User: The target is adenylyl-sulfate kinase from Candidatus Pelagibacteraceae.

Target sequence: MKHRLIKNKGILFWITGYSGSGKTKISNKIKSFVEKKFGKTIVLSGDNFRQKFKINSYDKKSRIMLGNQYTNFLKIILDQKINIIFTVVGLYDQIRKYNVKKIDNYIEIFIDAKIKDIKINSKKMHYKKKQKNILGIDLKPELPKKSDITIKNNFKISTDQIARKIIDRLNKYEH

Starting minibinder: DEESKELEEKYKELIRKVREYSDDDDDAKELRDFINEILDAVKDNPGAGEKILDHFAELFDANRKKKKKKRRFRFRRRR

In silico complex, binder last:
Amino acid sequence: MKHRLIKNKGILFWITGYSGSGKTKISNKIKSFVEKKFGKTIVLSGDNFRQKFKINSYDKKSRIMLGNQYTNFLKIILDQKINIIFTVVGLYDQIRKYNVKKIDNYIEIFIDAKIKDIKINSKKMHYKKKQKNILGIDLKPELPKKSDITIKNNFKISTDQIARKIIDRLNKYEH
Amino acid sequence: DEESKELEEKYKELIRKVREYSDDDDDAKELRDFINEILDAVKDNPGAGEKILDHFAELFDANRKKKKKKRRFRFRRRR
Repeated sequence: MKHRLIKNKGILFWITGYSGSGKTKISNKIKSFVEKKFGKTIVLSGDNFRQKFKINSYDKKSRIMLGNQYTNFLKIILDQKINIIFTVVGLYDQIRKYNVKKIDNYIEIFIDAKIKDIKINSKKMHYKKKQKNILGIDLKPELPKKSDITIKNNFKISTDQIARKIIDRLNKYEH
Repeated sequence: DEESKELEEKYKELIRKVREYSDDDDDAKELRDFINEILDAVKDNPGAGEKILDHFAELFDANRKKKKKKRRFRFRRRR
């Protein structure tokens, strides 16, 4: 059975997971498929927003407020029937609950990678520096339990293979 | 036409702030390019563009407030 989406609204592909879980590479690898199947799509990230707007607060309250601000911003674009692939850590229930409430066509994709495996396989500097408020290290996350798509990444299969698994699951949706 | 005029005025003000208050020219260019990319994506709807610029201005001001608490943004006369 195919999942149905509201025709006159863009689709939000919310890719969530720990920093270093592969979200960015995966988002880039599925973009062409998403554009071909669902139409005009842009790729955005929470990291790019932070870098471009110099957003440097990482405590729980700030992360939740920023997550809700992302959602409000993304909705402006989605209402123009433009799809968004958005990558973000976003590991608090309040953020994802707000997305479900606010976004008409919401597809949650959780890249489930363990911090242990990320530390071995990632060159992300914040896992190697004395940085504070790192989710999964200094802050306890609230991992999603009912994402529309959950893919485990133990770094034993390629990012291409993970993207393919996501693409196969996305074929269930009709817009 | 008033909506297109409002969009242009908000855009010019935000770009002026980005040029003046960014840490360096590379940061200013990256943010301007990002703003332009998003506005191009919604170019068929000036109202969406206005809301985007409002959101970007708020983000920019909130994260620069220690340096630039008195913003140069002023209410502009309509033309």

Advisor: All structures and effects here come from computation, not from experiment.

User: What does I38L/V42Q/H55V do to the binder?

Advisor: Binder Ile38 packs against the target's Leu44 and Phe73, Val42 against its Ile77 and Gln80, and His55 against its Gln69 and Phe73. The variant scores far below the start, with no reliable pose. Polar glutamine may suit Ile77 poorly, but the mutations are not separated.

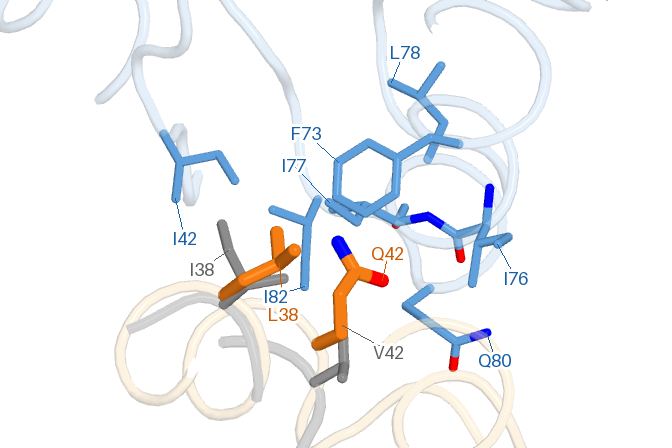
I38L/V42Q overlaid near target Phe73, Ile77 and Gln80, with old side chains gray, new ones orange and target residues blue. Here and below, any dashes link polar atoms that lie close in one sampled model; the description keeps to bonds found in a majority of the models.

User: And S22F/K51L/H55E?

Advisor: Ser22 has no steady partner, Lys51 lies against target Ile76, and His55 against target Gln69 and Phe73. This ranks higher and becomes the baseline. Phe22 reaches the target's Phe53 and Lys54, while Leu51 and Glu55 both meet its Ile76. Added nonpolar packing plausibly helps, though no single mutation can be credited.

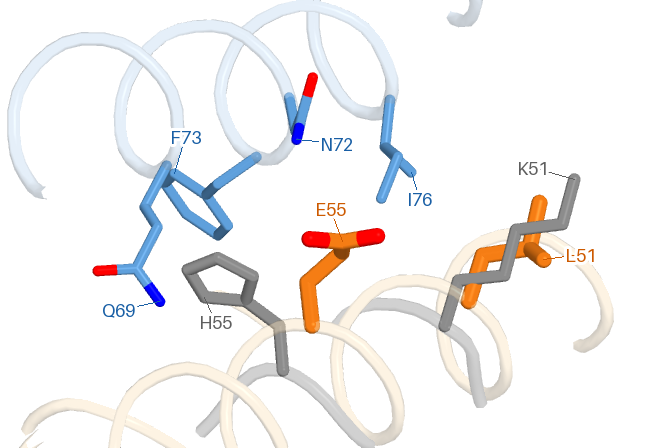
H55E/K51L beside target Phe73 and Ile76.

User: What about E30L/A41P/E55A?

Advisor: Glu30 grazes target Gln51 and Lys52, Ala41 forms a backbone hydrogen bond with target Lys40, and Glu55 touches target Ile76. The set is predicted to be deleterious. Leu30 and Pro41 make only glancing contact, the hydrogen bond disappears, and Ala55 meets target Phe73. Proline may distort the helix.

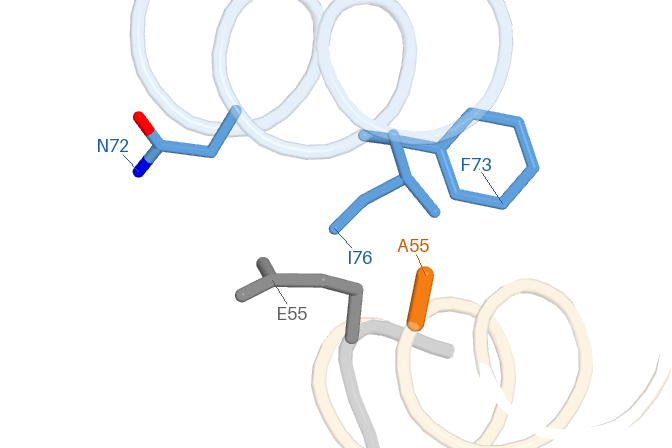
E55A near target Asn72, Phe73 and Ile76.

User: How does A41V/L59I/N63W fare?

Advisor: Ala41 bonds to target Lys40, Leu59 contacts the target's Phe49, Phe53, Ile55 and Gln69, and Asn63 only its Ile55. The variant scores above the baseline and replaces it. Trp63 spans the target's Ile55, Ser57, Ser62, Met65 and Leu66 and hydrogen-bonds to its Gln69. Val41 meets target Ile42 and Ile82, Ile59 keeps its partners except Ile55, and binder Glu30 gains a salt bridge to target Lys54. Wider coverage probably explains the gain.

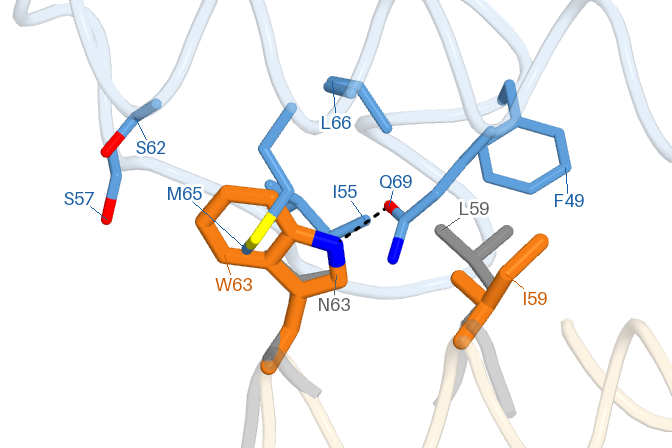
N63W/L59I among target Phe49, Ile55, Met65, Leu66 and Gln69.

User: What happens with L31A/N45S/F60H?

Advisor: Leu31 rests on target Lys52 and Phe53, Asn45 hydrogen-bonds to target Gln80, and Phe60 touches target Phe53. This ranks lower. Ser45 and His60 keep their partners, but Ala31 only brushes Lys52. Thinner nonpolar cover over Phe53 is a likely cost.

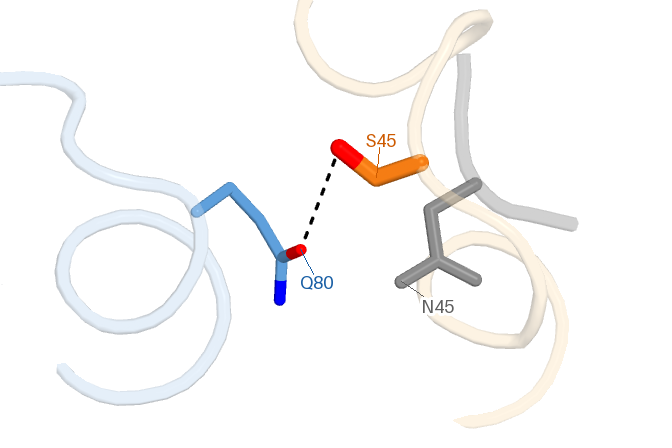
N45S beside target Gln80.

User: And E30S/L31I/A48K?

Advisor: Glu30 pairs with target Lys54, Leu31 covers target Lys52 and Phe53, and Ala48 sits against target Gln80. The result falls far below the baseline, without a trustworthy pose. Serine cannot form the salt bridge, and lysine may crowd Gln80.

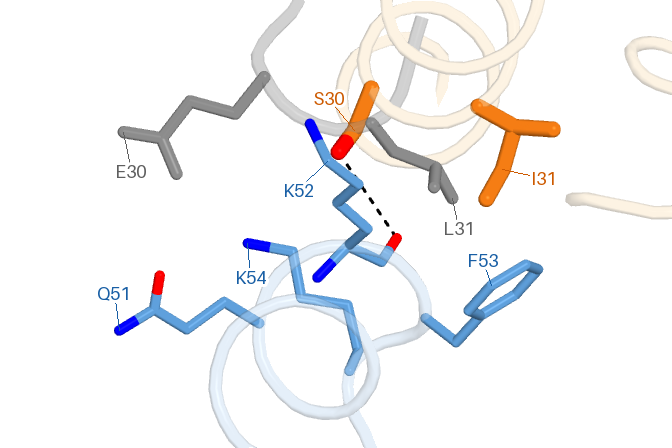
E30S/L31I near target Lys52, Phe53 and Lys54.

User: What does F22I/D27I/F56V give?

Advisor: Phe22 leans on target Lys54, Asp27 forms a salt bridge with it, and Phe56 contacts target Phe49, Phe53 and Phe73. It is predicted to be strongly deleterious, and placement is uncertain. A charge pair is removed, and valine is probably too short to span three rings.

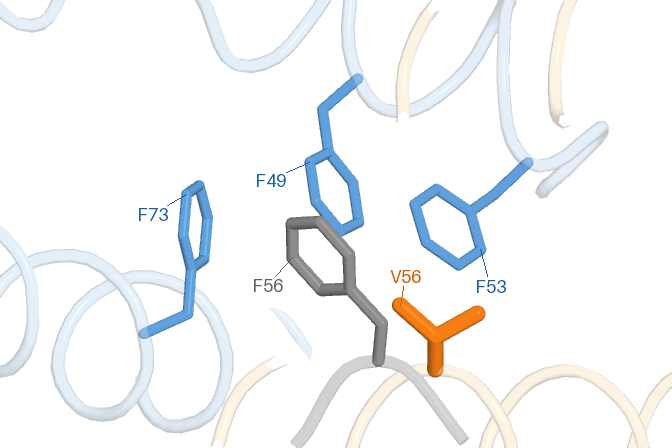
F56V overlaid near target Phe49, Phe53 and Phe73.

User: How about A48E/F56I/I59V?

Advisor: Ala48 touches target Gln80, Phe56 the target's three phenylalanines, and Ile59 its Phe49, Phe53 and Gln69. This ranks far lower, with no dependable pose. Shrinking two neighboring side chains could leave a gap over the aromatic patch.

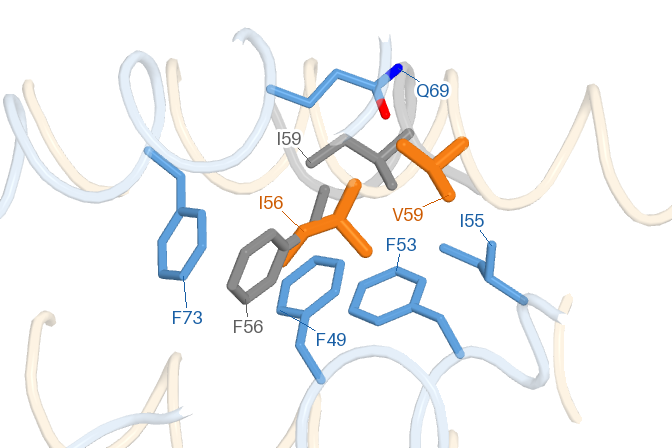
I59V/F56I overlaid near target Phe49, Phe53 and Phe73.

User: And D27R/E30W/F34N?

Advisor: Asp27 and Glu30 both pair with target Lys54, while Phe34 lies on target Phe49, Lys52 and Phe53. The variant scores far below the baseline and cannot be placed reliably. Arginine may repel Lys54, and asparagine offers little nonpolar surface.

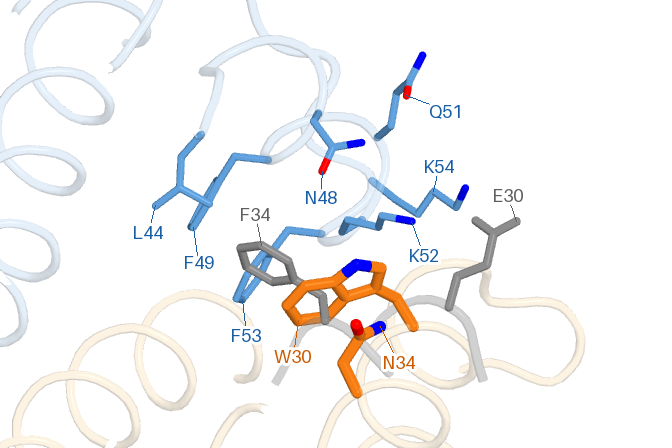
E30W/F34N overlaid near target Phe49, Phe53 and Lys54.

User: What comes of D27G/I59L/F60L?

Advisor: Asp27 pairs with target Lys54, Ile59 meets target Phe49, Phe53 and Gln69, and Phe60 shares Phe53. The combination ranks much lower. The binder shifts, and none of the new residues holds a steady contact. Leu59 was accommodated in the starting design, so the other mutations are likelier causes.

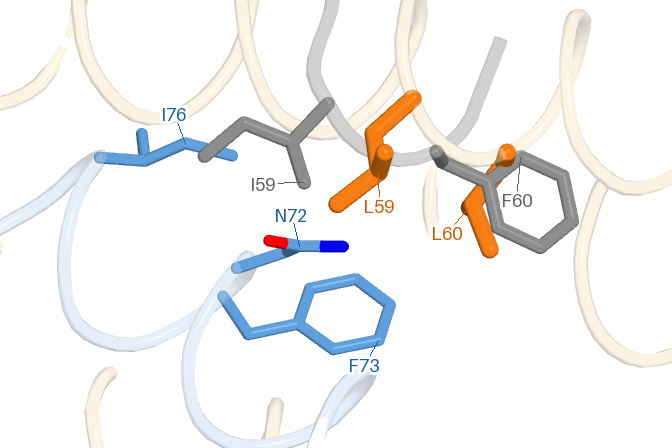
I59L/F60L near target Asn72, Phe73 and Ile76, with the baseline binder superimposed.

User: What about L51Q/F60Y/W63E?

Advisor: Leu51 touches target Ile76, Phe60 target Phe53, and Trp63 the target's patch from Ile55 to Gln69. These mutations are predicted to be deleterious. Gln51 keeps its partner, Tyr60 hardly reaches Phe53, and Glu63 retains only Ile55. Binder Glu30 also loses its salt bridge. Giving up the broad tryptophan ring probably contributes.

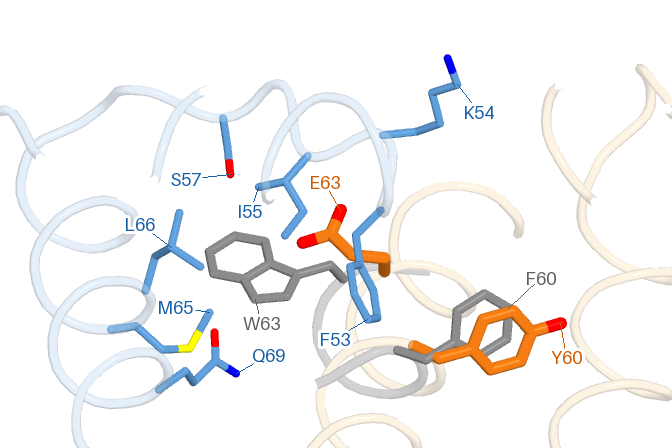
W63E/F60Y near target Phe53, Ile55, Met65 and Leu66.

User: And F22M/F56M/I59Y?

Advisor: Phe22 contacts target Lys54, while Phe56 and Ile59 share target Phe49 and Phe53. The design scores far below the baseline. In a shifted pose, Met22 has no steady partner, Met56 moves to target Ile76, and Tyr59 skims target Gln69 and Phe73. The new shapes seem to fit the aromatic patch poorly.

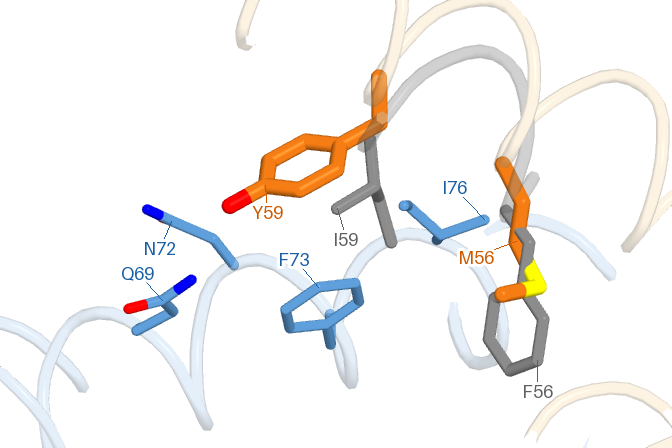
I59Y/F56M near target Gln69, Phe73 and Ile76, with the baseline binder superimposed.

User: How does F34H/L51T/I59Y do?

Advisor: Phe34 and Ile59 both contact target Phe49 and Phe53, and Leu51 meets target Ile76. It ranks far lower, with no credible pose. Histidine and threonine add polarity against nonpolar partners, and tyrosine may be too bulky at 59.

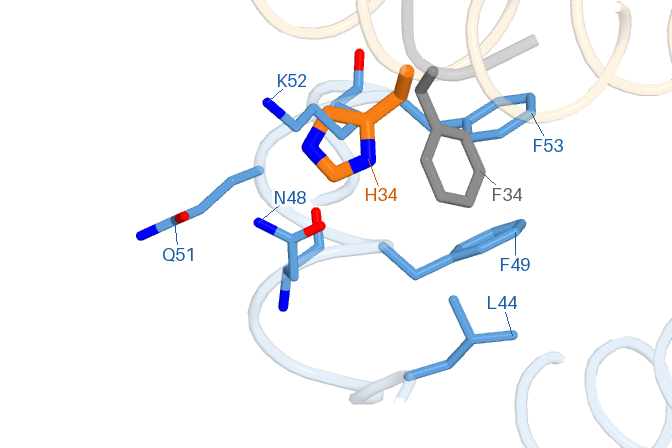
F34H overlaid near target Phe49, Lys52 and Phe53.

User: What does V41M/N45L/I52F change?

Advisor: Val41 touches target Ile42 and Ile82, Asn45 bonds to target Gln80, and Ile52 sits on target Ile76 and Ile77. The prediction is strongly deleterious, with the pose unresolved. Leucine's side chain cannot hydrogen-bond, and the other two may overfill their sites.

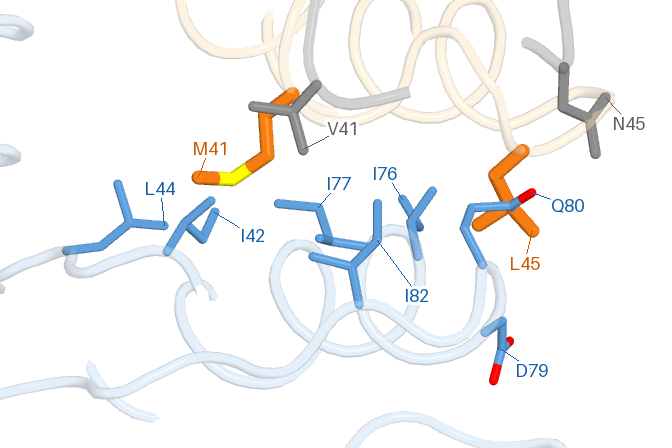
V41M/N45L overlaid near target Ile42, Gln80 and Ile82.

User: And D27P/A48F/A62P?

Advisor: Asp27 pairs with target Lys54, Ala48 abuts target Gln80, and Ala62 grazes target Gln69. This scores far below the baseline, and no convincing pose emerges. Prolines could disrupt both contacting helices, and phenylalanine may not fit at 48.

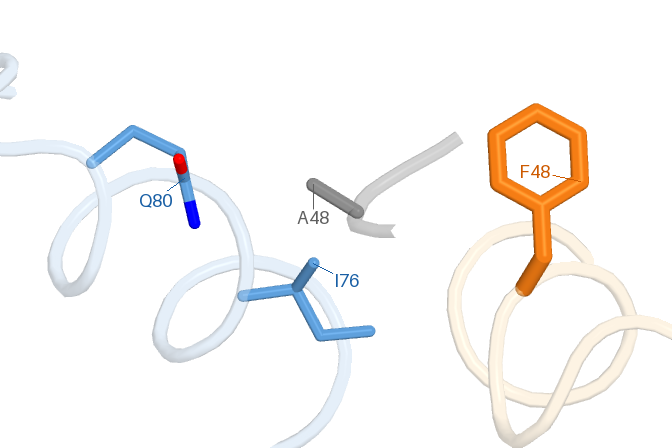
A48F overlaid near target Ile76 and Gln80.

User: What about L31M/F34V/I59V?

Advisor: All three original residues touch target Phe53, with Leu31 and Phe34 also on its Lys52, and Phe34 and Ile59 on its Phe49. The variant ranks far lower and lacks a reliable pose. Two smaller side chains probably leave those rings underpacked.

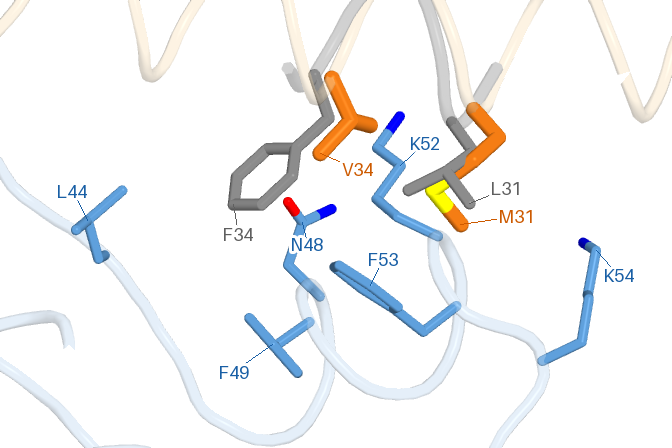
F34V/L31M overlaid near target Phe49, Lys52 and Phe53.

User: Which design is best overall, and what does this target want?

Advisor: The round four design, carrying S22F/A41V/K51L/H55E/L59I/N63W, ranks higher than the start and has a confidently predicted interface.

Final sequence: DEESKELEEKYKELIRKVREYFDDDDDAKELRDFINEILDVVKDNPGAGELILDEFAEIFDAWRKKKKKKRRFRFRRRR

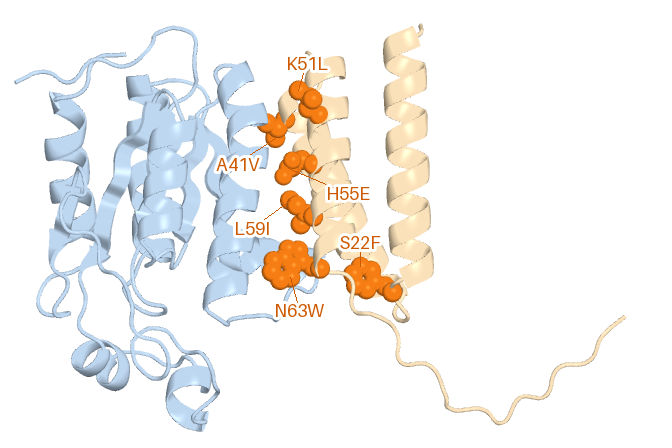
The final complex, with the target pale blue, the binder pale orange and mutated side chains as orange spheres.

The predictions favor close nonpolar packing over the target's Phe49, Phe53 and Phe73, using binder phenylalanines at 34, 56 and 60, leucine at 31, and isoleucine or leucine at 59. Binder Trp63 extends that cover toward target Met65 and Leu66. Aliphatic side chains at binder 38, 41, 42, 51 and 52 suit the target's Ile42, Leu44, Ile76, Ile77 and Ile82.

At the edges, they favor binder Asp27, Glu30 and Phe22 around target Lys54, and a hydrogen-bonding residue at 45 with a small one at 48 beside target Gln80. They disfavor smaller or more polar residues over the aromatic patch, loss of the acidic pair, extra bulk at 48 or 59, and helix prolines. Since mutations always come in threes, each preference remains an inference.